The target was a bacterial cyclic nucleotide-binding protein, or possibly one domain of it. Its binding site was mostly helical, with aliphatic side chains and tyrosines lying among polar and charged residues.

Target sequence: MKDEADLLEWLPSIAIFGGLEPATLKRIVALLGEHRIDPDEEICKQGEAGRAMFLVREGEVLVCRDTEEGRRVKMVRLGPGEFFGEMTLIDIQKRSATVVAAKPSLLFSLGNRDLYKLYMEDVAGYVMVLQNICRELSRRLRVTNKRLQDLATEVDEDDGRTLIRPAIKRL

The starting design was a 71-residue minibinder with three helices: GPDSDRAFERFQRELREFFERHGDEAEDEDEFFDALIDFLSSFLDNNPNLSPKLREAIELLIAFLREEKEQ

Structure prediction before any mutation:
């Protein structure tokens, strides 16, 4: 890792790495993989096994869903300080979306195996990361549930002619 | 050892399964954390022979989640 001091300063600003002791942060920085991605390169492909999460340090990525008809739907843009794939830290999962770089990008990865190494070396650090993931998932549930409630209210107020069944159950 | 590795993998798989089940059903943060604490406690009860390290990790997580609710 070339820029350890920069990463140590930056990492605590990311939700799942907040509140960590300096020694834990050093361990995590040592585990991060560095990825420089050209525009239009795929970082993740929908349907493939996911083994790592990614942090966006520079640039921009697009999260896309490919439909069965072969169309690509752009869902969200992620920029510096944002992340994706954090559930794969807990267990290997199929990617639910394709992620591509929109411009030259610098990403850092943390894999499921890396989290196992943290567990073995720094159990308190592992527990804190896991708690932060739990908190982030809880936060996302609240946002999703509120949005579903808002849509249901709007449909009732619009005389009920529009049927809305969001396909996304959680983010 | 190998038995510790299997228990850790089982814990992670069951935790992921917990998140998948409760990702659509929890109404608020307190309900989610209550369910998570119940899951973790049940895991300890159902696995009395866990390695000391994994037991410590799960007990610490429960403690942190309870402290979080007090705030």
């Amino acid at each position: 890792m070339k820029d350890e001091a920069d990463l140590l300063e930056w990492l605590p600003s990311i939700a799942i790495f907040g509140g960590l002791e300096p020694a834990t942060l050093k361990r995590i920085v040592a585990l991060l993989g560095e990825h420089r991605i050209d525009p239009d390169e795929e970082i993740c492909k929908q349907g493939e096994a996911g083994r790592a999460m990614f942090l966006v340090r520079e640039g921009e990525v697009l999260v896309c869903r490919d439909t069965e008809e072969g169309r690509r739907v752009k869902m969200v843009r992620l920029g510096p300080g944002e992340f994706f794939g954090e559930m794969t830290l807990i267990d290997i999962q199929k990617r639910s979306a394709t992620v591509v770089a929109a411009k030259p990008s610098l990403l850092f990865s943390l894999g499921n195996r890396d989290l196992y190494k943290l567990y073995m070396e720094d159990v308190a650090g592992y527990v804190m990361v896991l708690q932060n993931i739990c908190r982030e998932l809880s936060r996302r549930l609240r946002v999703t549930n509120k949005r579903l409630q808002d849509l249901a209210t709007e449909v009732d107020e619009d005389d009920g002619r529009t049927l809305i069944r969001p396909a996304i159950k959680r983010l | 050892g190998p038995d510790s590795d299997r228990a850790f993998e089982r814990f992670q798989r069951e935790l992921r399964e917990f998140f998948e089940r409760h990702g659509d059903e929890a109404e608020d943060e307190d309900e989610f954390f209550d369910a998570l604490i119940d899951f973790l406690s049940s895991f300890l009860d159902n696995n009395p022979n866990l390695s000391p390290k994994l037991r410590e990790a799960i007990e610490l997580l429960i403690a942190f989640l309870r402290e979080e609710k007090e705030q």

All structures were computed, and every effect on binding reflects a model's assessment of the predicted interface rather than a measurement. At each step, a script made one mutation in the template, the best design up to that point.

## Step 1: L15M

Leu15, in binder helix 1, lay against target Ile90 and Leu130. With methionine in its place, the design was a poorer predicted binder and was set aside. Met15 kept only the Ile90 contact; elsewhere, binder Gln12 gained packing with target Asp91, and binder Glu29 lost packing with target Arg142. Branched leucine probably fitted this hydrophobic patch better.

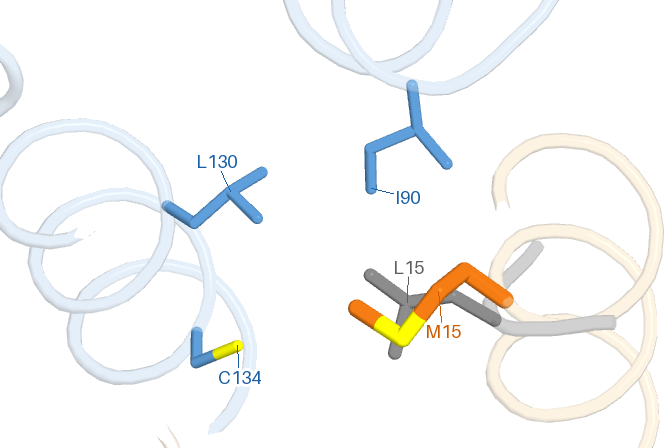
L15M is shown with the old side chain in gray, the new one in orange, and target Ile90, Leu130 and Cys134 in blue. Dashes in these pictures mark polar contacts in a single prediction; the text counts only contacts that most of the models share.

## Step 2: A57F

Ala57, in binder helix 3, only grazed target Val123 and Val127. Predicted affinity decreased sharply with phenylalanine, and the mutation was discarded. The binder could no longer be placed reliably, perhaps because the ring needed more room than the target helix allowed.

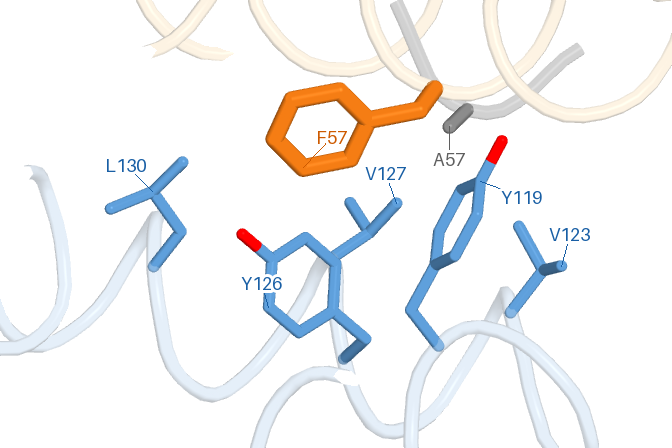
A57F is shown with target Tyr119, Val123, Tyr126, Val127 and Leu130.

## Step 3: A26E

This mutation replaced Ala26, a binder loop residue resting on target Leu141. It was computed to be unfavorable and was not kept. Glu26 lost that contact and only brushed target Leu148, suggesting that a carboxylate was ill suited to these nonpolar neighbors.

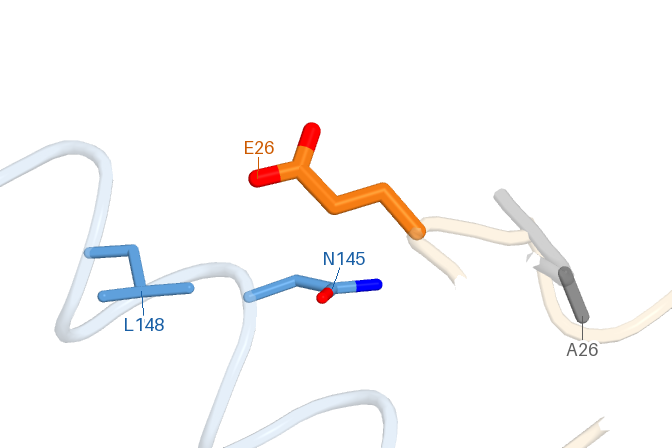
A26E is shown near target Asn145 and Leu148, with the old binder superimposed on the new pose.

## Step 4: F8I

Phe8, in binder helix 1, sat among target Tyr116, Tyr119 and Tyr126. The isoleucine variant underperformed in silico, leaving the template unchanged. Ile8 reached Tyr116 and Tyr119 but not Tyr126. The tyrosine cluster may have favored the broad, flat surface of an aromatic ring.

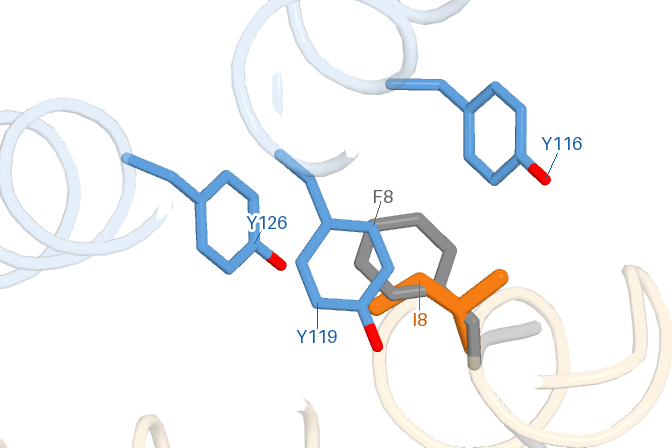
F8I is shown with target Tyr116, Tyr119 and Tyr126.

## Step 5: R13M

Arg13, in binder helix 1, made marginal contact with target Asp91. Methionine ranked worse and was rejected. Met13 was similarly peripheral, while binder Gln12 gained a hydrogen bond to the target Leu89 backbone and binder Glu29 lost packing with target Arg142. Removing a positive charge near the aspartate may have cost some longer-range attraction.

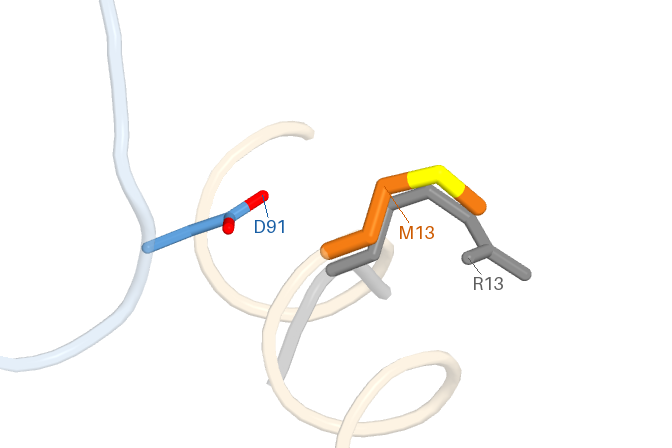
R13M is shown beside target Asp91.

## Step 6: F8M

Binder Phe8, the partner of target Tyr116, Tyr119 and Tyr126, was next changed to methionine. The result was a poorer predicted binder, so phenylalanine stayed. Met8 still touched all of these tyrosines. Taken with F8I, this suggested that ring shape and rigidity mattered beyond hydrophobic contact alone.

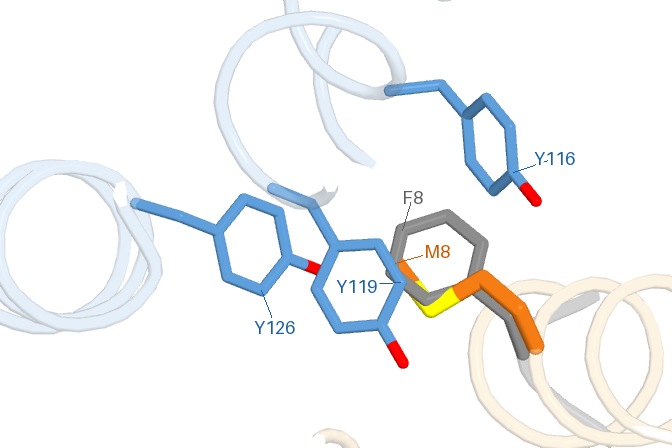
F8M is shown among target Tyr116, Tyr119 and Tyr126.

## Step 7: Q12W

Gln12, in binder helix 1, leaned on target Ile90 and hydrogen-bonded to its backbone. The tryptophan variant ranked far worse and was dropped. No dependable binding geometry emerged; the bulky indole plausibly crowded the site and could not reproduce the amide's hydrogen bond.

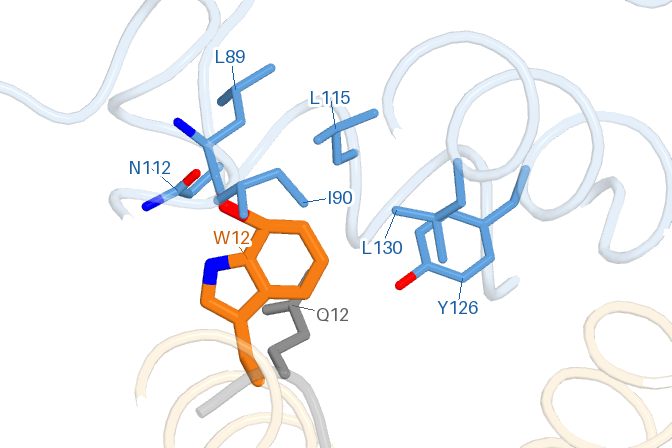
Q12W is shown with target Leu89, Ile90, Asn112, Leu115, Tyr126 and Leu130.

## Step 8: D5G

Glycine replaced Asp5, which hydrogen-bonded to target Tyr116 from early in binder helix 1. Predicted affinity was essentially unchanged, and the template kept aspartate. Gly5 lost the bond and scarcely reached the tyrosine. The bond probably contributed little, as is common where water competes for polar groups.

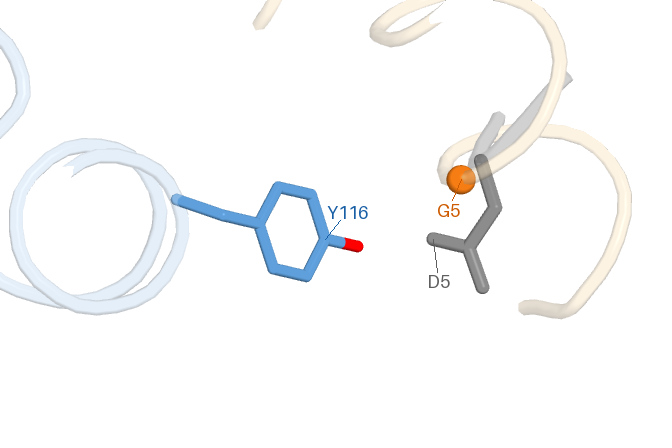
D5G is shown beside target Tyr116.

## Step 9: F19L

Phe19, in binder helix 1, contacted target Met87, Ile90, Cys134 and Leu137. The leucine variant outperformed the template in silico and replaced it. Leu19 retained only Met87 and Leu137; binder Glu68 gained packing with target Arg135, and binder Phe32 lost it with target Leu141. The smaller side chain may have let the helices settle more comfortably.

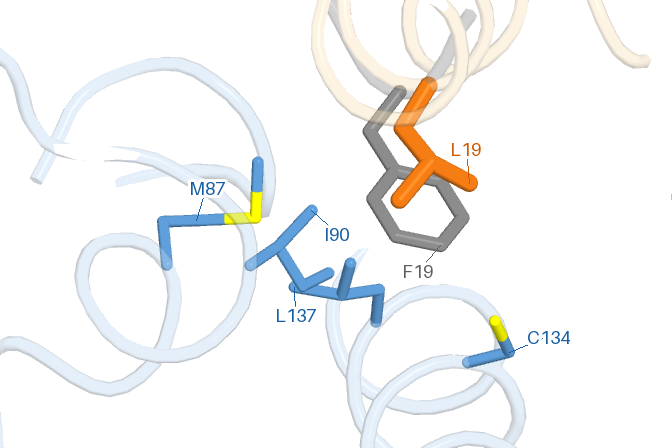
F19L is shown with target Met87, Ile90, Cys134 and Leu137.

## Step 10: E68M

In the F19L template, Glu68 of binder helix 3 lay along target Arg135 and formed a salt bridge with it. Methionine ranked about equally and was not adopted. Met68 rested on target Gln131 instead, which may have offset the lost ion pair.

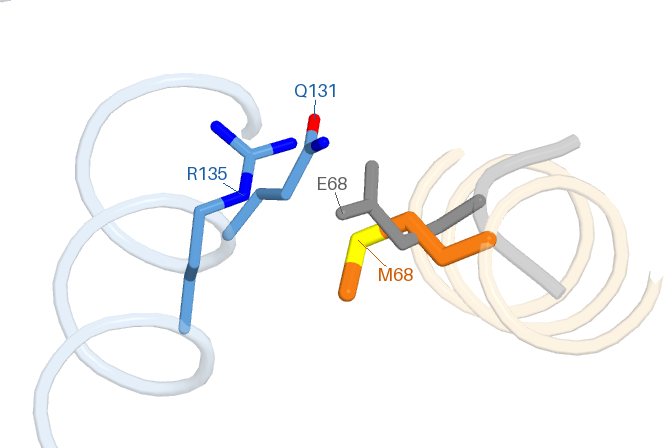
E68M is shown with target Gln131 and Arg135.

## Step 11: K53Y

Lys53, in binder helix 3, touched target Tyr119, Met120 and Val123 and hydrogen-bonded to the Met120 backbone. Tyrosine was computed to be strongly unfavorable, and lysine was retained. The modelled complex was too uncertain to assign contacts. A rigid ring probably could not match lysine's combination of flexible packing and hydrogen bonding.

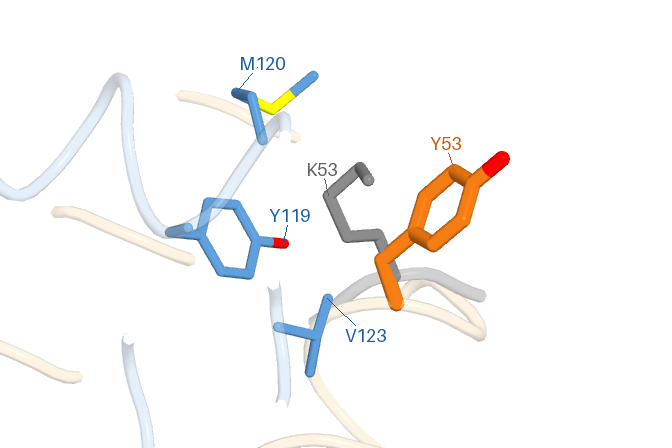
K53Y is shown with target Tyr119, Met120 and Val123.

## Step 12: E68W

Binder Glu68, still paired with target Arg135, was changed to tryptophan. The variant performed comparably in silico, so the template stood. Trp68 lay against Arg135 without a salt bridge, and binder Phe33 also gained contact with that arginine. As with E68M, the charge appeared dispensable when other packing was available.

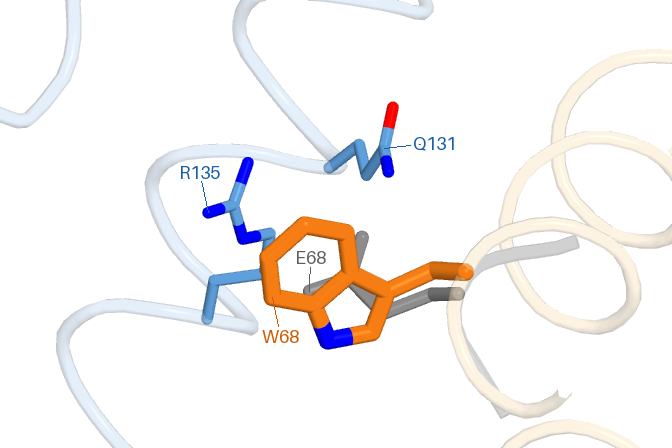
E68W is shown near target Gln131 and Arg135.

## Step 13: G23M

Gly23, late in binder helix 1, only skimmed target Leu141. With methionine there, predicted affinity increased, and G23M joined F19L in the template. Met23 reached target Leu137, although binder Leu15 lost contact with target Ile90. The added side chain likely covered unused hydrophobic surface, and replacing glycine may also have steadied the helix.

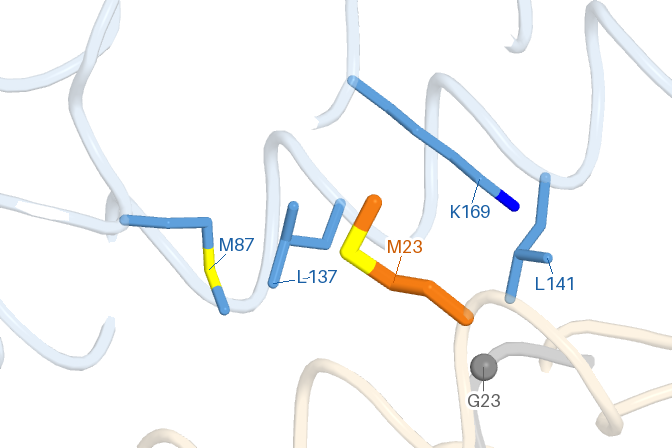
G23M is shown with target Met87, Leu137, Leu141 and Lys169.

## Step 14: S51T

Ser51, in a binder loop, sat at the fringe of target Tyr119. Threonine was computed to be roughly neutral and was not carried forward. Thr51 remained just as marginal, so its extra methyl group apparently found little to engage.

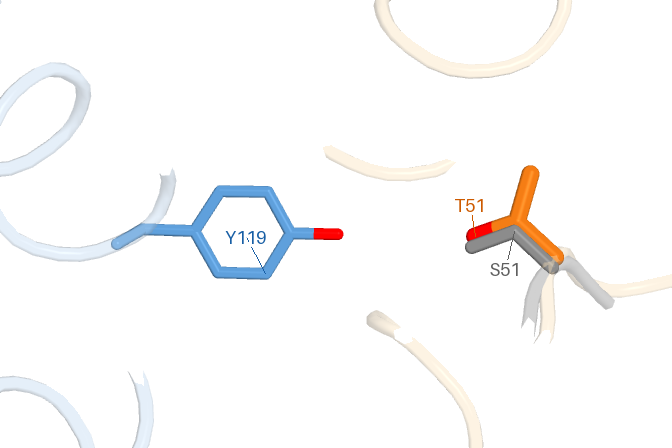
S51T is shown beside target Tyr119.

## Step 15: L36K

Leu36, in binder helix 2, rested on target Cys134. Lysine ranked worse and was discarded. Lys36 kept that contact and hydrogen-bonded to target Ser138, while binder Leu65 gained contact with target Gln131. However, Ser138 lost its hydrogen bond with binder Glu29 and its packing with binder Phe33, and binder Glu68 lost packing with target Arg135. Partly burying a charge and disturbing its neighbors probably outweighed the gains.

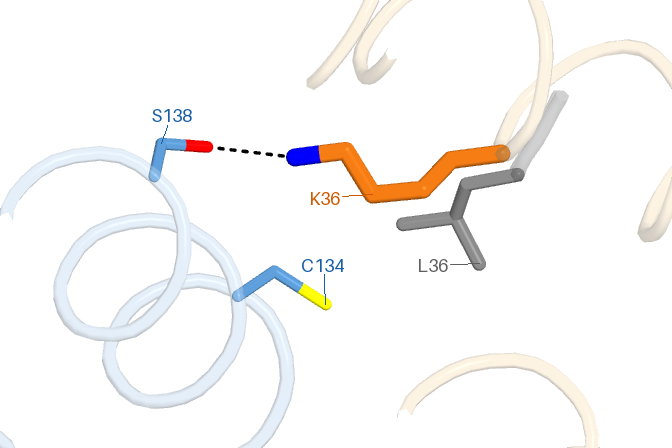
L36K is shown with target Cys134 and Ser138.

## Step 16: F64A

Phe64, in binder helix 3, lay across target Val127 and Gln131. The alanine variant was a better predicted binder and became the template. Ala64 touched only Gln131. The contacts alone did not explain the improvement, though removing the ring may have eased crowding between the helices.

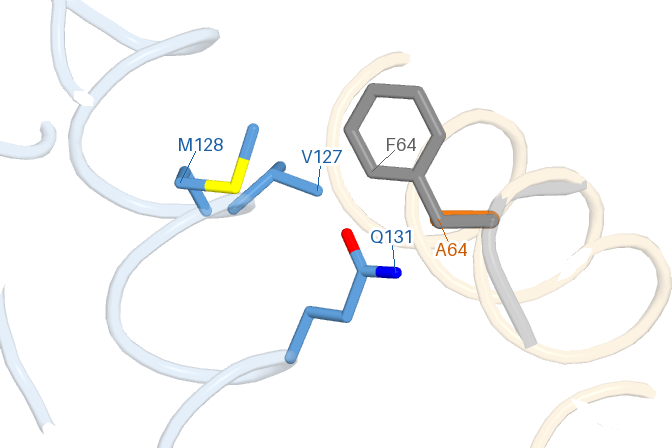
F64A is shown with target Val127, Met128 and Gln131.

## The resulting design

The best design combined F19L, G23M and F64A. It ranked far better than the start, and its interface was predicted with confidence.

Final sequence: GPDSDRAFERFQRELREFLERHMDEAEDEDEFFDALIDFLSSFLDNNPNLSPKLREAIELLIAALREEKEQ

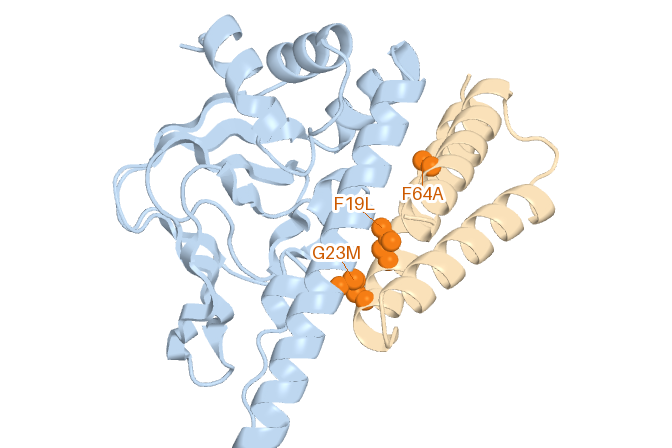
The final complex is shown with the target in pale blue, the binder in pale orange, and side chains differing from the start as orange spheres.

## What the predictions favored

The predictions favored a hydrophobic binder face with carefully matched side-chain sizes. On helix 1, this meant aromatic Phe8 among target Tyr116, Tyr119 and Tyr126, Leu15 against target Leu130, and aliphatic Leu19 and Met23 over the target patch of Met87, Leu137 and Leu141. On helix 2, Leu36 suited target Cys134. On helix 3, alanine was preferred to phenylalanine at both 57 and 64, facing the target stretch from Val123 to Gln131.

Around this core, the predictions favored keeping slender polar side chains: binder Gln12 and Lys53, which bonded to the target backbone at Ile90 and Met120 respectively, and binder Arg13 near target Asp91. Binder Arg16 and Glu29 formed salt bridges with target Asp91 and Arg142, but their contributions were untested. Binder positions 5, 51 and 68 tolerated the mutations tried. The changes to avoid, as computed, were charges in place of nonpolar binder residues, as in A26E and L36K, and above all bulky aromatic rings at binder positions 12, 53 and 57.